A tyrosine on an exposed loop marks the site examined here, on a DUF3768 domain-containing protein from an unclassified Caulobacter. The binder is a nanobody, with residues numbered sequentially along each chain rather than by an antibody scheme. All structures and effects on binding come from computer prediction, not from experiment.

Target: MALTRRVAAVAQLNDEHRAYPGPGWVLSAGVEALGAERRAAITLAVKAYDAFGVDADPIGERSFGAFEAAGCRLVWVIEYYDLNYQHGSLNPGDPRVTRRLLKVMLAEEYRPGVRR

Starting nanobody: QVQLVESGGGSVQAGGSLRLSCAASGYTSSIYAMGWFRQAPGKEREGVAALRTGDGSTYYADSVKGRFTVSLDNAKNTVYLQMNSLKPEDTALYYCAARSNSLPVTINPNIYQYWGQGTQVTVSA

That tyrosine, the target's Tyr85, lies beside Gln86. Nearby strands carry Val26, Leu27, Glu79, Tyr81, Leu101 and Lys103, and a helix presents Ala29 and Glu32. The starting nanobody meets this surface mostly through its CDR3 loop.

The first design makes Y59R in CDR2, where Tyr59 rests against the target's Gln86. Predicted binding is essentially unchanged, and the starting design stays. Arginine keeps the contact and adds a hydrogen bond to Gln86, but the nanobody's Ile107 loses its backbone bond to that residue, so the changes may cancel.

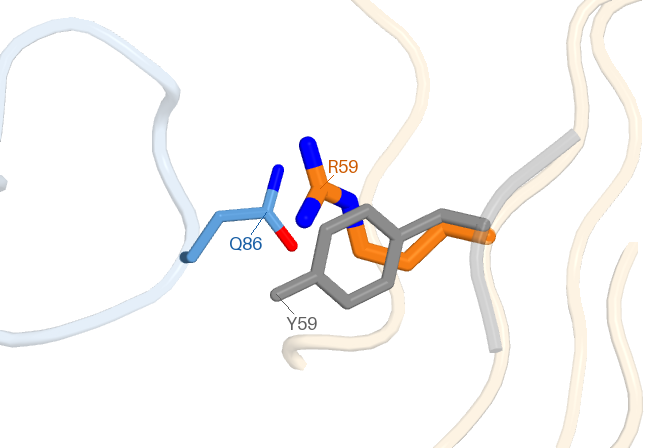
Y59R beside the target's Gln86, with the old side chain in gray, the new one in orange and target residues in blue. Throughout, dashed lines are the polar contacts of just the one model drawn; the description keeps to bonds found in a majority of the models.

P104L+T106S alters two CDR3 residues that lie against the target's Tyr85; Thr106 also hydrogen-bonds to the Tyr85 backbone and to Gln86. The pair is computed to be strongly unfavorable and is dropped. No reliable bound arrangement emerges. Losing proline's rigidity or threonine's methyl group could loosen the loop, but the two effects cannot be separated.

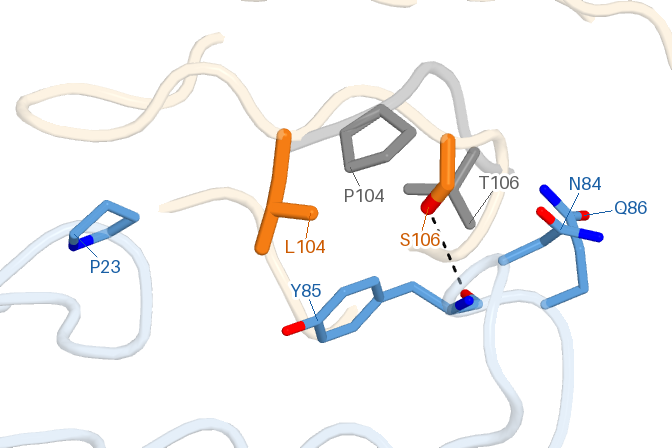
P104L+T106S near the target's Pro23, Asn84, Tyr85 and Gln86.

Next comes I107T+I111V, also in CDR3. Ile107 bonds through its backbone to the target's Gln86, while Ile111 touches Tyr81, Tyr85 and Leu101. This is a better predicted binder and becomes the best design so far. Thr107 keeps the backbone bond and adds another to Gln86, whose amide suits a hydroxyl partner. The smaller Val111 gives up Tyr81, and the nanobody's Val105 and Thr106 also lose some contact. The new bond plausibly helps, though neither mutation is tested alone.

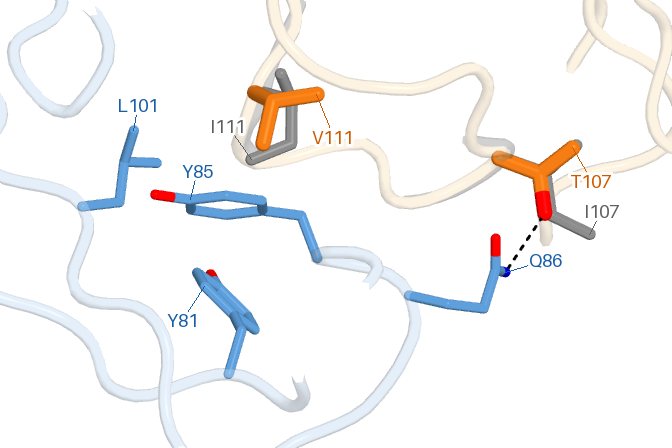
I107T+I111V with the target's Tyr81, Tyr85, Gln86 and Leu101.

N101Y replaces a CDR3 asparagine that leans on the target's Val26. Predicted binding is weaker, so asparagine stays. Tyrosine still reaches Val26, but contacts shift along the loop: some form, while hydrogen bonds from the nanobody's Asn108 to the Tyr85 backbone and from Asn110 to Tyr81 disappear. Asparagine may help the loop sit properly.

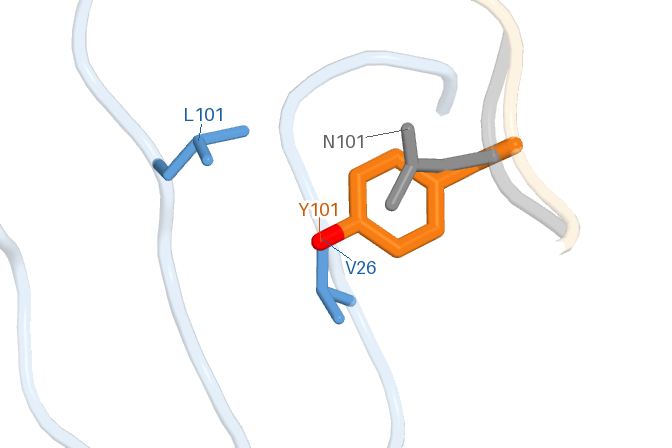
N101Y with the target's Val26 and Leu101.

R52L changes a CDR2 arginine that has no persistent contact with the target. The mutation is expected to enhance affinity and is carried forward. Leucine makes no lasting contact either, so the interface does not explain the gain.

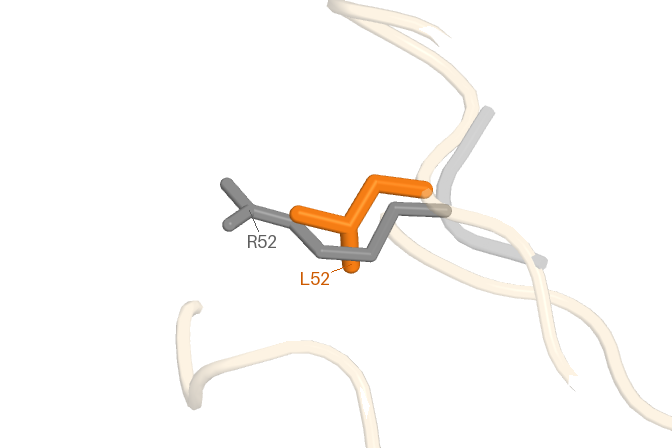
R52L, with no target residue close enough to show.

In N110E+Q113R, both positions belong to CDR3. Asn110 hydrogen-bonds to the target's Tyr81 and, through its backbone, to Lys103; Gln113 lies on Val26 and bonds to the Leu27 backbone. The result is a far poorer predicted binder and is discarded. Glu110 forms a salt bridge with Lys103 but sits near the like-charged Glu79. Arg113 moves to Ala29 and Glu32, abandoning the strand, and the nanobody's Asn101 and Tyr114 lose their hold on Val26 and Ala29. Losing this anchorage may be the main cost.

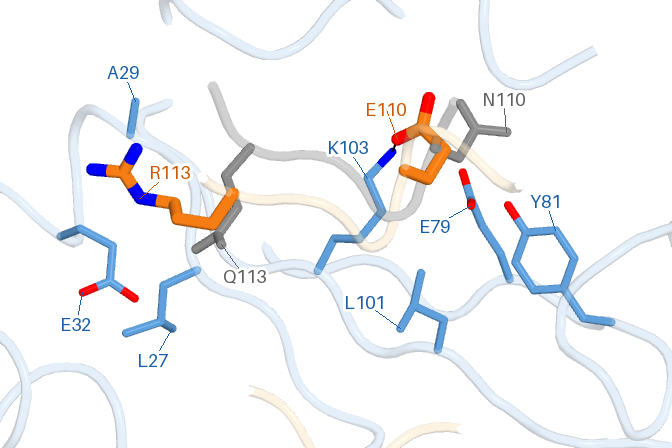
N110E+Q113R among the target's Leu27, Ala29, Glu32, Glu79, Tyr81, Leu101 and Lys103.

P109V replaces a CDR3 proline that does not consistently touch the target. The mutation is computed to be neutral and is not kept. Valine also stays clear of the target, and the loop apparently manages without this proline.

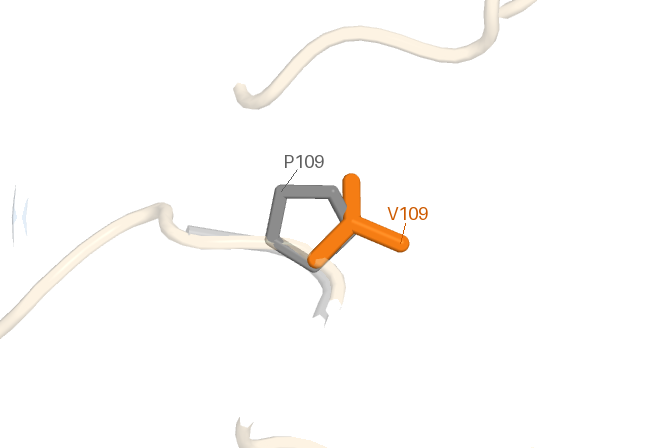
P109V, with no target residue in drawing range.

N110E is then made alone, replacing the asparagine that bonds to the target's Tyr81 and Lys103. Predicted binding stays about level, and Asn110 remains. Glutamate rests on Tyr81 and pairs with Lys103, a benefit perhaps offset by the lost hydrogen bonds and repulsion from Glu79. This points to Q113R as the likely source of the earlier pair's large loss.

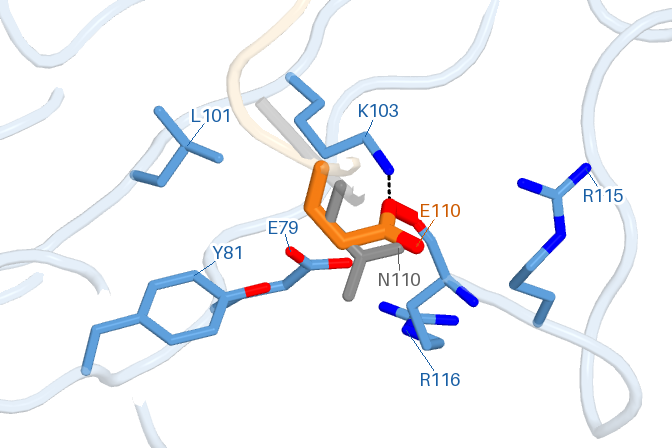
N110E with the target's Glu79, Tyr81, Leu101 and Lys103.

T107I+N110W+Q113V puts hydrophobic side chains at three polar CDR3 positions. Thr107 bonds to the target's Gln86, Asn110 to Tyr81 and Lys103, and Gln113 to the Leu27 backbone. The combination is expected to reduce affinity sharply and is set aside. Trp110 spreads over Val77, Glu79, Tyr81, Leu101 and Lys103, but Ile107 keeps only its backbone bond and Val113 touches only Ala29. Broader packing seems not to repay the lost hydrogen bonds, although no single mutation can be blamed.

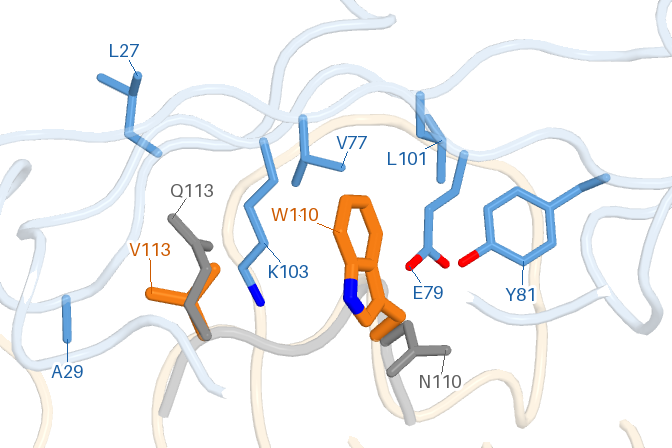
N110W+Q113V with the target's Leu27, Ala29, Val77, Glu79, Tyr81, Leu101 and Lys103.

N110R puts a positive charge in place of the asparagine that bonds to the target's Tyr81 and Lys103. Expected affinity barely moves, and the best design so far stands. Arginine preserves both bonds and forms a salt bridge with Glu79, but lies close to the positive Lys103. With opposite charges side by side on the target, either sign at position 110 probably meets both attraction and repulsion.

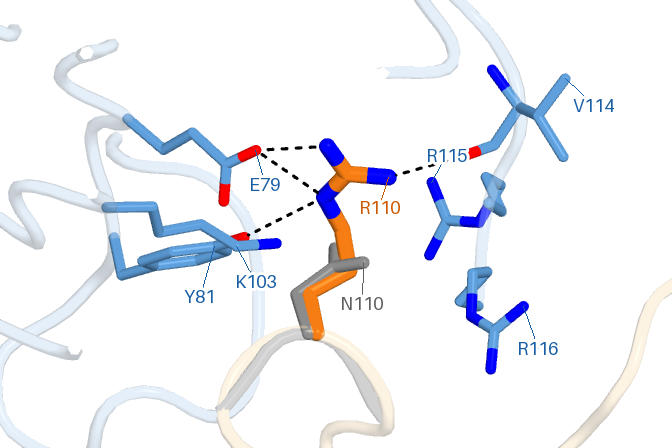
N110R with the target's Glu79, Tyr81 and Lys103.

S100T alters a CDR3 serine that by now only grazes the target's Glu32. Predicted binding is stronger, and the mutation is retained. Thr100 hydrogen-bonds to Glu32, and the nanobody's Tyr114 regains its own bond to that glutamate. Threonine's branched side chain may hold the hydroxyl more steadily toward the carboxylate.

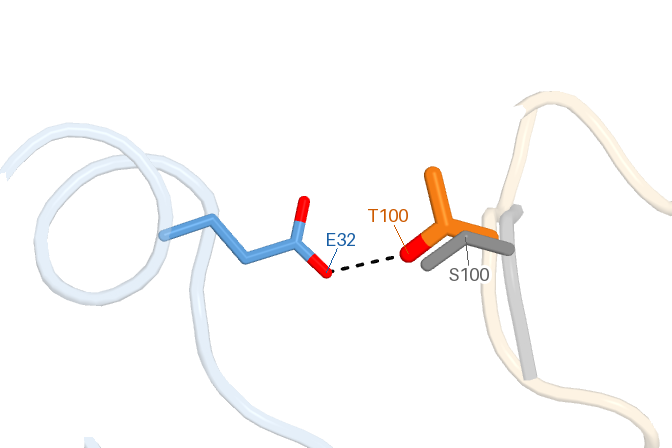
S100T facing the target's Glu32.

With Thr100 in place, N110E again replaces the asparagine bonded to the target's Tyr81 and Lys103. The design is neither a better nor a poorer predicted binder and is not adopted. As before, glutamate lies on Tyr81 and bridges to Lys103 while crowding Glu79, suggesting the same trade.

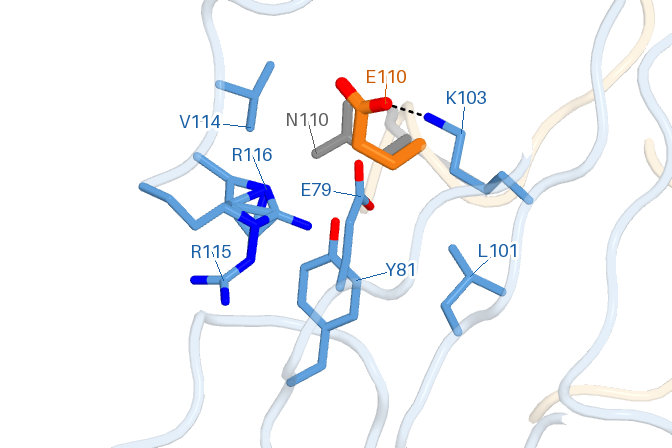
N110E between the target's Glu79, Tyr81, Leu101 and Lys103.

A33G+P109V+N110E joins a CDR1 mutation to two in CDR3. Ala33 and Pro109 have no stable target contacts, and Asn110 bonds to the target's Tyr81 and Lys103. Together they are computed to be favorable, giving a new best design so far. Gly33 and Val109 remain out of contact, while Glu110 makes its Lys103 salt bridge and lies against Tyr81 and Glu79. Since P109V and N110E were each neutral alone, the gain could come from A33G or from the combination; the contacts do not settle it.

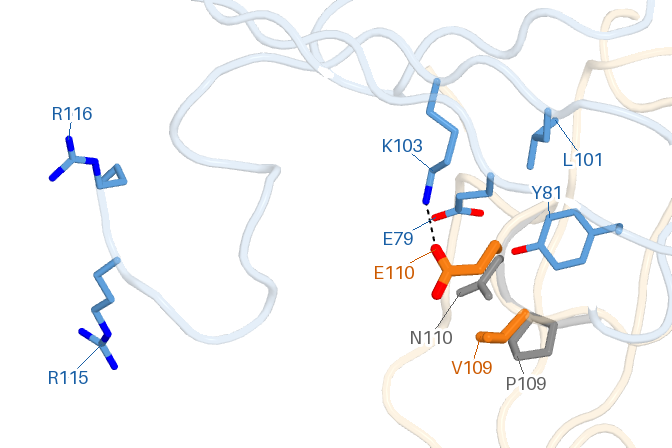
P109V+N110E near the target's Glu79, Tyr81, Leu101 and Lys103.

T100V+T106W+E110F changes three CDR3 residues: Thr100 bonds to the target's Glu32, Thr106 to the Tyr85 backbone and Gln86, and Glu110 pairs with Lys103. Predicted binding is much weaker, and the design is rejected. The model finds no dependable placement for it. Removing polar contacts across the site while adding bulky rings is a plausible cause, but the individual shares are unknown.

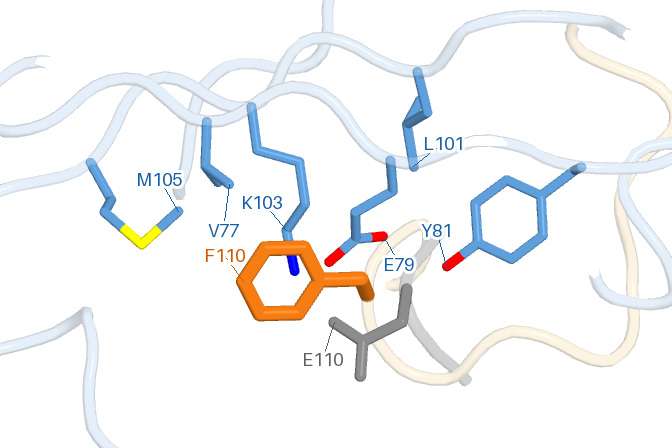
E110F, overlaid on the earlier design's pose, with the target's Val77, Glu79, Tyr81, Leu101, Lys103 and Met105.

N101D swaps amide for carboxylate at the CDR3 residue touching the target's Val26. This is expected to reduce affinity greatly, so Asn101 is kept. Aspartate still meets Val26, but the nanobody's Gln113 loses its bonds to the Leu27 backbone and Glu32, and Thr100 no longer presses against Glu32. A charge may be costly beside a hydrophobic valine. Because tyrosine also disturbed other contacts, asparagine's small, neutral amide seems to support the surrounding interface.

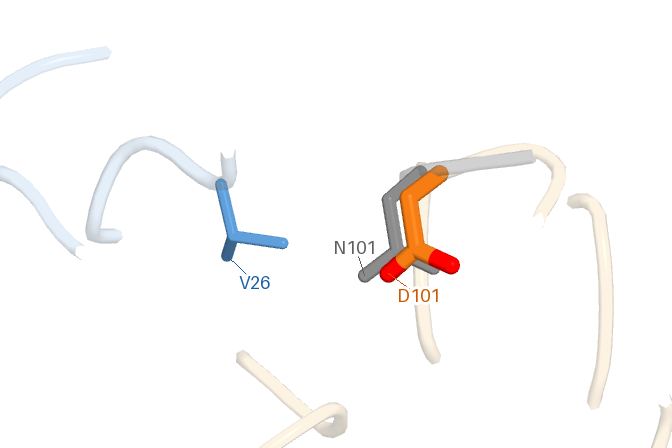
N101D beside the target's Val26.

The best design overall carries A33G+R52L+S100T+I107T+P109V+N110E+I111V. It is a far better predicted binder than the starting nanobody, and its interface is modelled with confidence.

Final nanobody: QVQLVESGGGSVQAGGSLRLSCAASGYTSSIYGMGWFRQAPGKEREGVAALLTGDGSTYYADSVKGRFTVSLDNAKNTVYLQMNSLKPEDTALYYCAARTNSLPVTTNVEVYQYWGQGTQVTVSA

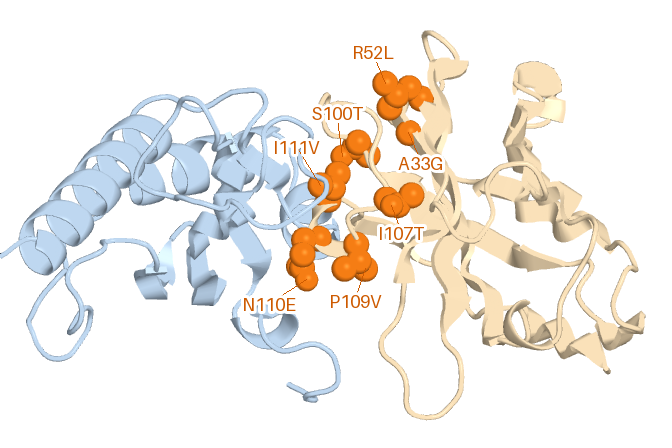
The whole final complex, with the target in pale blue, the nanobody in pale orange and side chains that differ from the start as orange spheres.

The predictions favor a CDR3 that combines packing with well-placed hydrogen bonds. At the target's Tyr85 and Gln86 loop, the nanobody's Leu103 and Pro104 supply nonpolar contact, while Thr106, Thr107 and Asn108 supply bonds. The target's Glu32 suits neutral donors, here Thr100, Gln113 and Tyr114. Its Val26 and Leu27 strand suits the amides Asn101 and Gln113. Nanobody position 110, facing Glu79, Tyr81 and Lys103, accepts asparagine, glutamate or arginine. The predictions argue against aspartate or tyrosine at 101, arginine at 113, changing Pro104 and Thr106 together, and trading several polar contacts for hydrophobic ones at once.